Q: The target is a bacterial regulator of competence-specific genes: MELAEFLAPLGQITVSRFFGGAGLSIDKLQFAFVIKGTLYLRVDERSRPAFEARGCQPFRYATKEKTVTVGSYYEVPAEIADEPDALLDWVSRLRRGALS

The starting antibody Fv is: VH: EVQLLESGGGLVQPGGSLRLSCAASGFTFDDYAMSWVRQAPGKGLEWVSSIKAGNGRTYYADSVKGRFTISRDNSKNTLYLQMNSLRAEDTAVYYCARTYDKYSLISRTMDVWGQGTTVTVSS VL: QAVLTQPASLSASPGASASLTCTLRSGKLSPRQIIYWYQQKPGSPPQYLLRYRSDSSKQQGSGVPSRFSGSKDASANAGILLISGLQSEDEADYYCMIWRSSRAVFGGGTKLTVL

This is the structural model for those sequences.
């Protein structure tokens, strides 16, 4: 997976595939997943405001009855997603608790 | 066979509007980001707009922001570009392009292009 | 606002090699930056040729001959498209492109003439 190779400086990345996407883990802790070309990063209460301030949305999916929001995963800011060095830095800072 | 076919171009006065369409076939349209790229007569390529799969987020070149709207109808496998407040400098051939980013955020290749539709903005 | 600069024209003989440069004029070209290359023949839409990030992270477009290859020149802050064994059908316009902040930026294009 090209994304896992790109993020390799973060550590030994394990890729777990599922229908419609792939999850990325380090030390058995999933920190990201990709669905339909959108990268979602795991957030917590300290980091979530940095994503929301940039207009990032949480991952959502529809069921027949309702839309489910997964508030622990947010899309990457648009200005970061296409800047390779910025993306690596953003994810690194997120994982170390340095984004808040 | 993967195909993209643009339509809706024509002659329009400055300040006018046009809606371009791009009919897609031969692939799972819902899974791909799509882009519009234009080329003025005798000039190079200029990216205009993109729309992601999944979340449907849209992006625009500064030169068209606020005047153009990209959209998609996944049930019809069709990409659209609504162009308002047209200017002479919008005169170009408009291409739609499939932007490959299924399962990959890093590589965003425009791997399939349509033949283009011509927009002429003239007084 | 990234700017990619390409020479307007380049000529080379059949069987020779052509080296087409794509220089980033704003900021440093990162080792992680992907550079995309497109070919456009007169009267036709552009076609994807290849992308290059590094020797371990690159892709040839479907049906694109192996005589087309990408590289980077860090000292020149540039991506490079190398075309070896030039053939008359290689006469075309060549565009480089990068993504910056979810926006694609094209170079101005190079017209390659095969004499």
């Amino acid at each position: 997976m090209e994304l896992a190779e790109f993020l390799a400086p973060l550590g030994q990345i394990t890729v777990s595939r599922f229908f419609g996407g792939a999850g990325l883990s380090i030390d058995k802790l999933q920190f990201a997943f990709v669905i339909k070309g959108t990268l979602y990063l795991r957030v917590d209460e300290r980091s979530r405001p940095a994503f929301e301030a940039r207009g990032c949305q949480p991952f959502r999916y529809a069921t027949k009855e309702k839309t489910v929001t997964v508030g622990s995963y947010y899309e990457v800011p648009a200005e970061i997603a296409d800047e390779p060095d910025a993306l690596l830095d953003w994810v690194s800072r997120l994982r170390r608790g340095a984004l808040s | 066979e993967v195909q993209l076919l643009e339509s809706g171009g024509g002659l329009v006065q400055p300040g006018g509007s046009l809606r371009l369409s791009c009919a897609a076939s031969g692939f799972t349209f819902d899974d791909y980001a799509m882009s519009w790229v234009r080329q003025a007569p005798g000039k190079g390529l200029e990216w205009v707009s993109s729309i992601k799969a999944g979340n449907g987020r849209t992006y625009y070149a500064d030169s068209v922001k606020g005047r153009f709207t990209i959209s998609r109808d996944n049930s019809k496998n069709t990409l659209y570009l609504q162009m308002n407040s047209l200017r002479a400098e919008d005169t170009a051939v408009y291409y739609c392009a499939r932007t490959y980013d299924k399962y990959s955020l890093i590589s965003r290749t425009m791997d399939v292009w349509g033949q283009g539709t011509t927009v002429t903005v003239s007084s | 606002q990234a700017v990619l600069t390409q020479p307007a024209s380049l000529s080379a003989s059949p069987g020779a090699s052509a080296s087409l440069t794509c220089t980033l004029r704003s900021g440093k070209l990162s080792p992680r930056q992907i550079i995309y290359w497109y070919q456009q023949k007169p009267g036709s839409p552009p076609q994807y040729l290849l992308r290059y990030r590094s020797d371990s992270s690159k892709q040839q477009g479907s049906g694109v001959p192996s005589r087309f290859s990408g590289s980077k020149d860090a000292s020149a802050n540039a991506g490079i498209l190398l075309i070896s064994g030039l053939q008359s059908e290689d006469e075309a316009d060549y565009y480089c492109m990068i993504w910056r902040s979810s926006r694609a930026v094209f170079g101005g294009g190079t017209k390659l003439t095969v004499l």

All structures and binding effects here are computed, and only experiments could confirm them.

Numbering sequentially along each chain, the first trial is VH Asp101 to Arg. Claim: the variant and the starting design bind about equally. True or false?

A: True, by prediction. VH Asp101 has no steady partner, and arginine only grazes target Gly37. VL Ser101 loses a hydrogen bond to target Glu83 at no apparent cost. The starting design remains the template, the best so far, on which each trial builds.

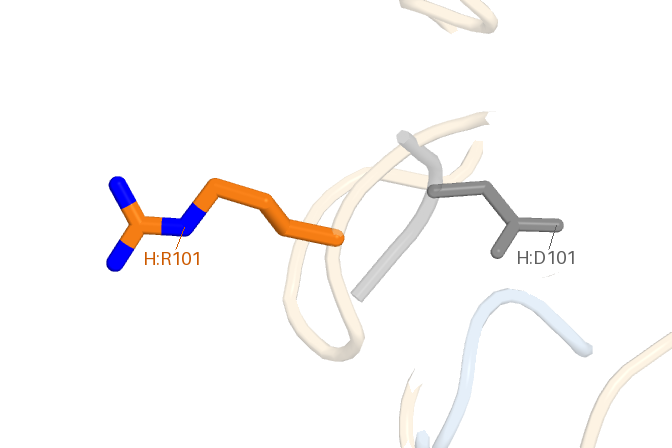
VH Asp101 to Arg, old binder overlaid on the new pose, with the old side chain gray, the new orange, and no target residue (otherwise blue) near enough to draw. The close-ups each come from a single predicted structure, whose polar contacts are dashed; the text follows the consensus of the predictions, so the two can differ.

Q: What happens to binding with VL Arg100 to Glu?

A: It is predicted to stay level. Arginine rests against target Glu83, while glutamate finds no lasting contact. The binder shifts, and VH Lys52 and Tyr59 reach target Asp82, perhaps compensating. The template is unchanged.

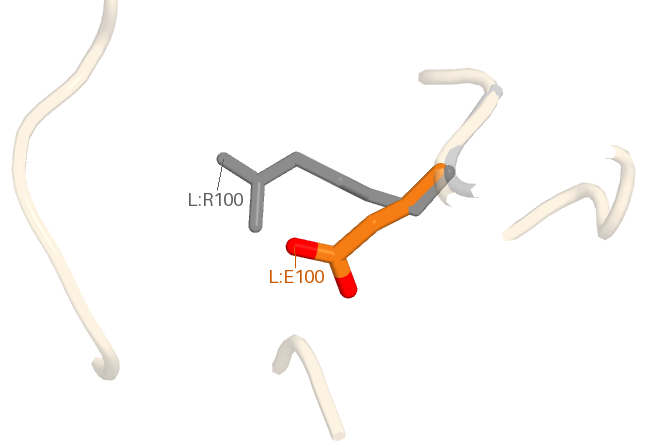
VL Arg100 to Glu, old binder overlaid on the new pose, with no target residue near enough to draw.

Q: Is it true that VH Arg57 to Tyr with VL Arg51 to Asp would leave binding unaffected?

A: No, predicted binding drops sharply. In the template, VH Arg57 forms a salt bridge with target Glu75 and a hydrogen bond to the target's Gly55 backbone, while VL Arg51, in the framework, pairs with target Glu2. The variant cannot be placed reliably and is dropped. Removing positive charges that face acids is a plausible cause, but the mutations' shares cannot be separated.

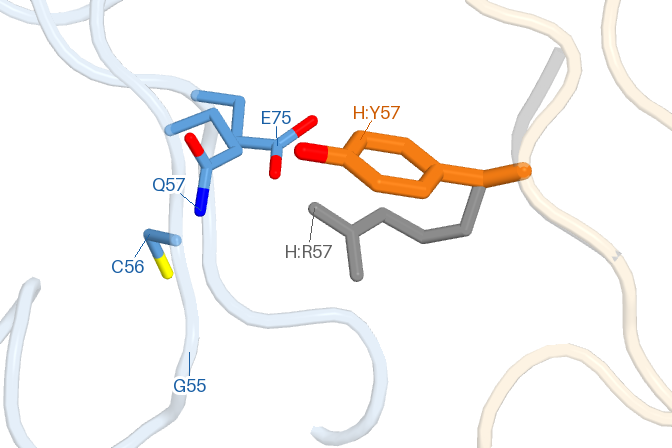
VH Arg57 to Tyr, overlaid on the earlier pose, with target Gly55, Cys56, Gln57 and Glu75.

Q: True or false: VL Gln33 to Arg would cost some binding.

A: False; it gains predicted binding. This CDR-L1 glutamine only brushes target Pro84, whereas arginine forms a salt bridge with target Glu83 and a hydrogen bond to the target's Asp82 backbone. A long, positive side chain seems to suit this acidic stretch. The mutation joins the template.

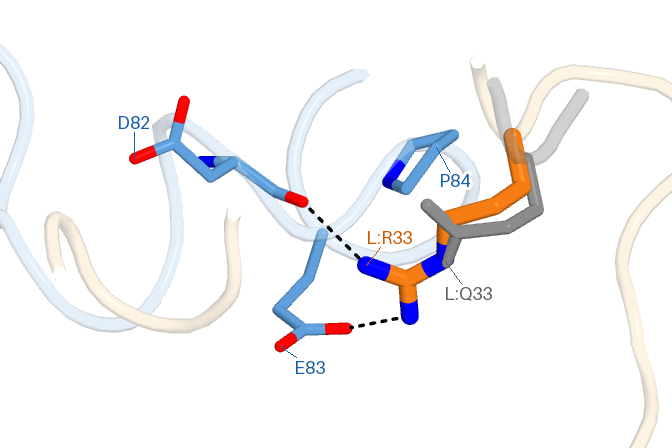
VL Gln33 to Arg, with target Asp82, Glu83 and Pro84.

Q: What is your best estimate: does VL Ser57 to Gly strengthen, weaken or preserve binding?

A: Preserves it, by this prediction. The CDR-L2 serine's hydrogen bond to target Glu2 disappears, and VH Ser104 and VL Arg51 also release that acid. VL Arg53 forms a salt bridge to it instead, which may offset the losses. The template keeps serine.

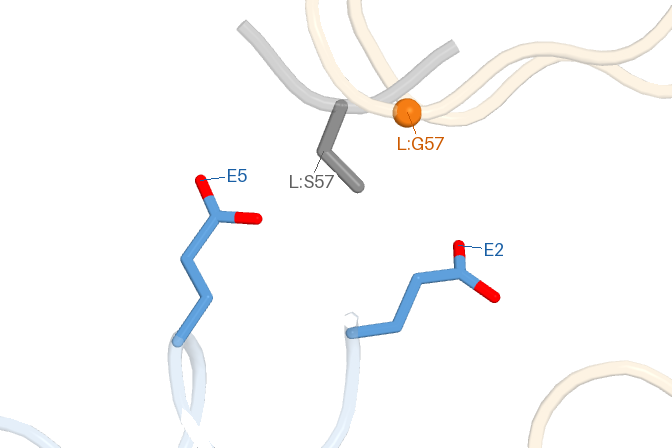
VL Ser57 to Gly, with target Glu2 and Glu5.

Q: Claim: a variant with VH Arg57 to Trp and VH Asp101 to Tyr binds about as well as the template. True or false?

A: False; it is predicted to bind far worse. Tryptophan cannot reproduce the arginine's salt bridge to target Glu75, and tyrosine adds bulk where the aspartate now lies against target Gly37. Either could matter, and no dependable pose emerges to show which. Neither is kept.

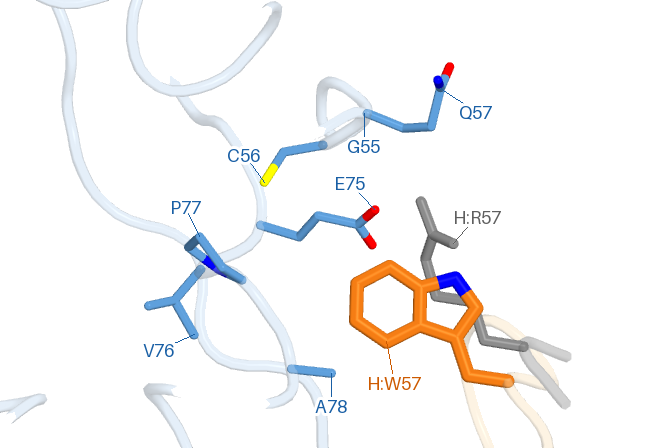
VH Arg57 to Trp, with target residues including Gly55, Glu75 and Ala78.

Q: What happens when the binder carries VH Lys52 to Ser and VL Arg32 to Ile?

A: Predicted binding deteriorates greatly. In the template, VH Lys52 hydrogen-bonds to target Thr38, while VL Arg32 lies against target Phe6 and Pro84 and pairs with Asp85. The variant's placement is uncertain, so blaming the shorter reach or lost charge of either replacement is only inference. The template stands.

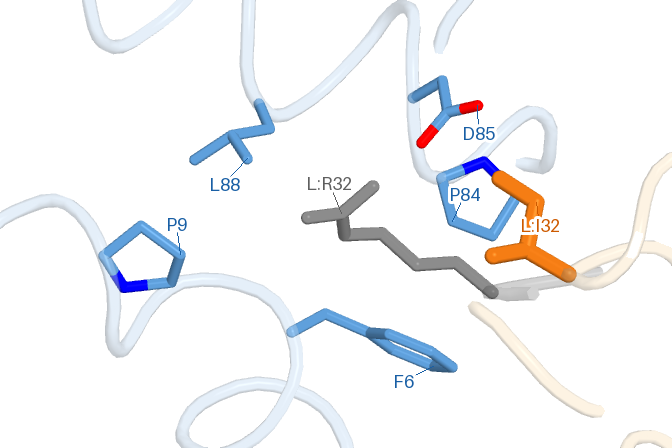
VL Arg32 to Ile, with target Phe6, Pro9, Pro84, Asp85 and Leu88.

Q: Would VH Arg57 to Gly alone leave binding unaffected?

A: No, computed binding drops. Glycine loses the arginine's links to target Gly55 and Glu75, and nearby VH Asn55 lets go of Glu75 too. New contacts elsewhere, including VH Asp30 with target Lys36, apparently cannot compensate. This trial isolates the value of the CDR-H2 arginine, which stays.

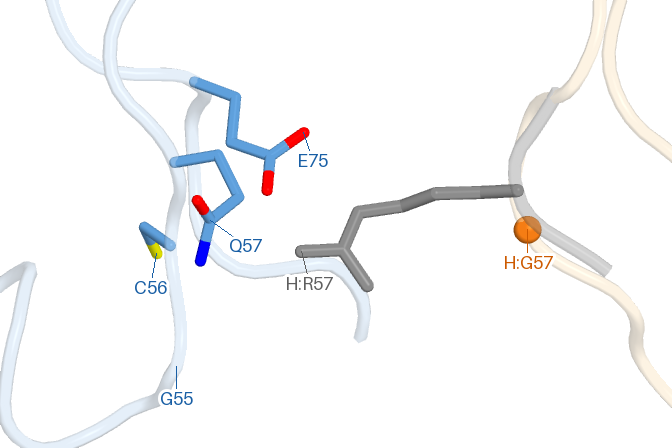
VH Arg57 to Gly, with target Gly55, Cys56, Gln57 and Glu75.

Q: True or false: VL Ser102 to Gly would sacrifice some binding.

A: False; modelled binding improves. The CDR-L3 serine hydrogen-bonds to target Asp82, which glycine hardly touches. However, the binder shifts: VH Tyr59 now packs against and hydrogen-bonds to that aspartate, and VH Arg57 leaves target Gly55 for Ala78. Glycine's small size or flexibility may permit a better fit, though the contacts do not clearly explain the gain. It enters the template.

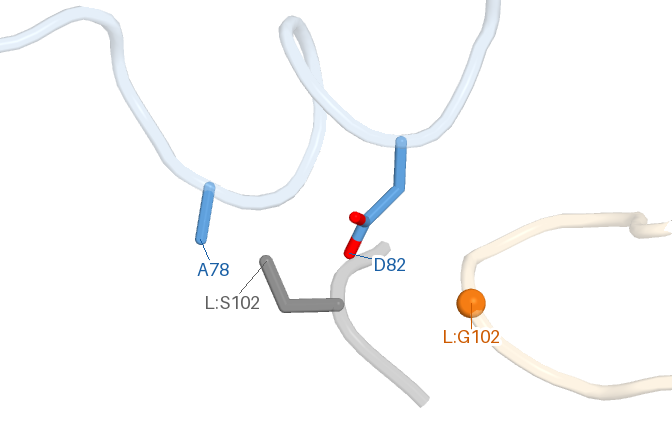
VL Ser102 to Gly, with target Ala78 and Asp82.

Q: Would you estimate that VL Ser101 to Ala with VL Gly102 to Ser strengthens, weakens or preserves binding?

A: Weakens it, by this prediction. Alanine leans on target Glu79 in place of serine's hydrogen bonds to target Glu83. The restored VL Ser102 bonds through its backbone to target Asp82, but the pose shifts and VH Tyr59 leaves that residue. Undoing the previous gain may explain the decline, so alanine's own effect is unknown. Neither mutation is kept.

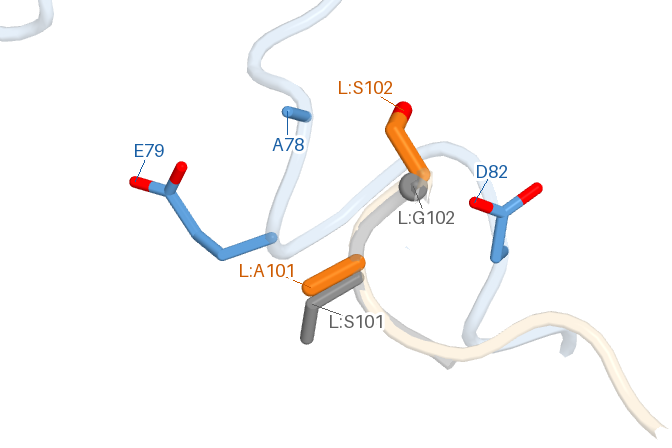
VL Ser101 to Ala and Gly102 to Ser, old binder overlaid on the new pose, with target Ala78, Glu79 and Asp82.

Q: Claim: with VL Arg32 to Ile alone, variant and template bind about equally. True or false?

A: False; predicted binding is far worse. Isoleucine still contacts target Phe6 and also meets Pro84, but the salt bridge to target Asp85 and the packing against Leu88 are gone, and the pose shifts. Hydrophobic contact alone seems insufficient here. The template retains arginine.

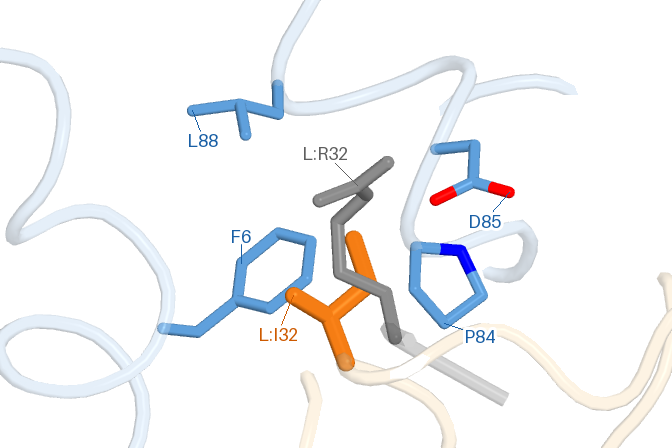
VL Arg32 to Ile, with target Phe6, Pro84, Asp85 and Leu88.

Q: What happens to binding with VH Ile106 to Leu?

A: It is expected to deteriorate. This CDR-H3 isoleucine nestles against target Glu2, Leu3 and Phe6, and its backbone hydrogen-bonds to Glu2. Leucine keeps only Phe6 as the binder moves. Since both are hydrophobic and equal in size, the branching probably determines the fit against this helix. Isoleucine stays.

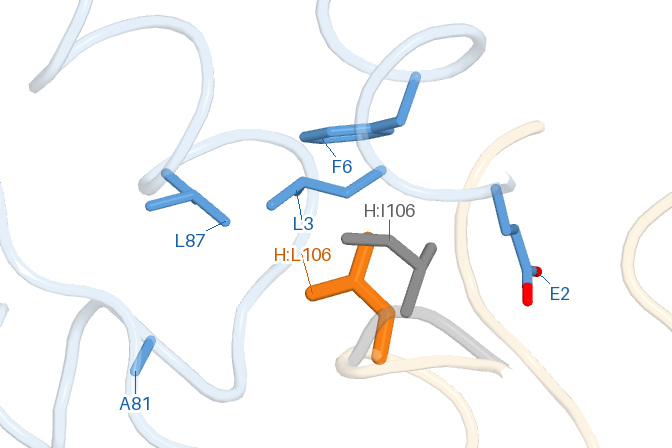
VH Ile106 to Leu, with target Glu2, Leu3, Phe6, Ala81 and Leu87.

Q: Is it true that VH Arg57 to Ser with VL Arg33 to His would leave binding unaffected?

A: No, computed binding falls steeply, and no trustworthy pose is found. In this template, VH Arg57 rests on target Ala78 and VL Arg33 pairs with target Glu83. Serine is much shorter, and histidine is mostly uncharged. Earlier trials favor arginine at each position, so both mutations may contribute. Both are discarded.

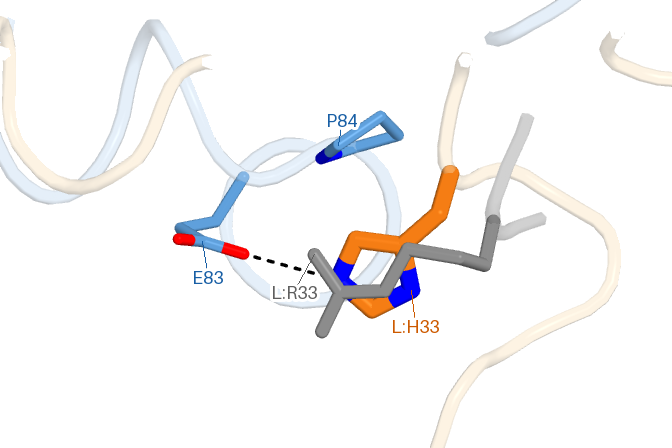
VL Arg33 to His, with target Glu83 and Pro84.

Q: True or false: VH Leu105 to Thr with VH Arg108 to Lys would cost some binding.

A: False; the pair gains predicted binding. In CDR-H3, leucine contacts target Leu3, Val34 and Gly37, while threonine gives up Leu3 and adds Thr38 and Leu39. Lysine keeps arginine's salt bridge to target Asp82 but not its hydrogen bond to the target's Ala81 backbone. As the pose shifts, VH Arg57 regains target Gly55 and Glu75, and VH Tyr59 leaves target Asp82. The smaller threonine may sit better against the target's strands, but neither mutation can be credited alone. Both join the template.

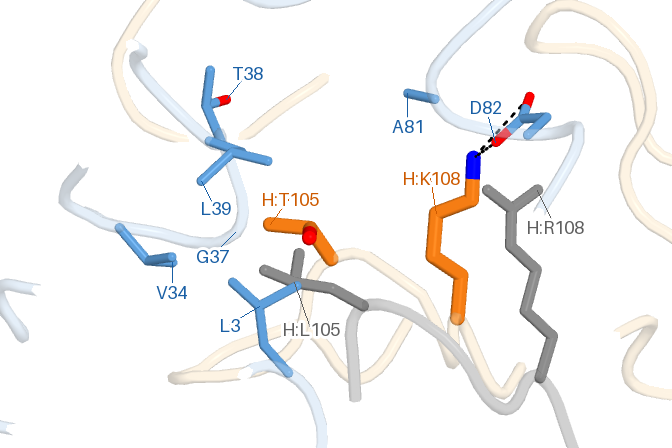
VH Leu105 to Thr and Arg108 to Lys, with target residues including Val34, Gly37, Thr38, Leu39 and Asp82.

Q: By your best estimate, does VL Arg32 to Glu strengthen, weaken or preserve binding?

A: Weakens it greatly, by this prediction. Glutamate keeps the packing against target Phe6 and Pro84, but puts a negative charge beside target Asp85, where arginine forms a salt bridge. Together with the isoleucine result, this suggests that the positive charge matters. The template is unchanged.

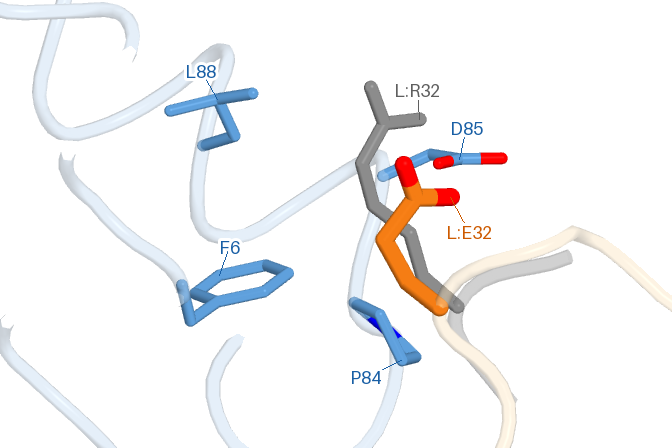
VL Arg32 to Glu, with target Phe6, Pro84, Asp85 and Leu88.

Q: Which design is best overall?

A: The one carrying VL Gln33 to Arg, VL Ser102 to Gly, VH Leu105 to Thr and VH Arg108 to Lys. It is predicted to bind far better than the starting design, with a confidently modelled interface.

Its sequence is: VH: EVQLLESGGGLVQPGGSLRLSCAASGFTFDDYAMSWVRQAPGKGLEWVSSIKAGNGRTYYADSVKGRFTISRDNSKNTLYLQMNSLRAEDTAVYYCARTYDKYSTISKTMDVWGQGTTVTVSS VL: QAVLTQPASLSASPGASASLTCTLRSGKLSPRRIIYWYQQKPGSPPQYLLRYRSDSSKQQGSGVPSRFSGSKDASANAGILLISGLQSEDEADYYCMIWRSGRAVFGGGTKLTVL

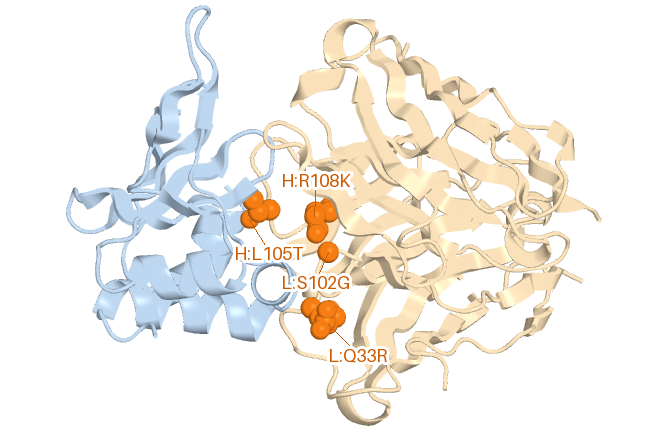
The final complex, with the target pale blue, the binder pale orange and side chains that differ from the start as orange spheres.

Q: What does this target want from a binder?

A: The predictions favor long, positive side chains facing its acids. The best evidence is for VL Arg32 at target Asp85, VL Arg33 at target Glu83 and VH Arg57 at target Glu75. VH Lys108 and VL Arg51 pair with target Asp82 and Glu2 respectively, though neither position is tested alone.

They also favor a close fit: isoleucine at VH 106 against target Leu3 and Phe6, glycine at VL 102 beside target Asp82, and, together with VH Lys108, threonine at VH 105 against target Val34 and Leu39.

They disfavor a hydrophobic or acidic replacement at VL 32, removing the arginine at VH 57, and even the modest change to leucine at VH 106. Extra positive charge without an acidic partner, as at VH 101, brings no predicted gain.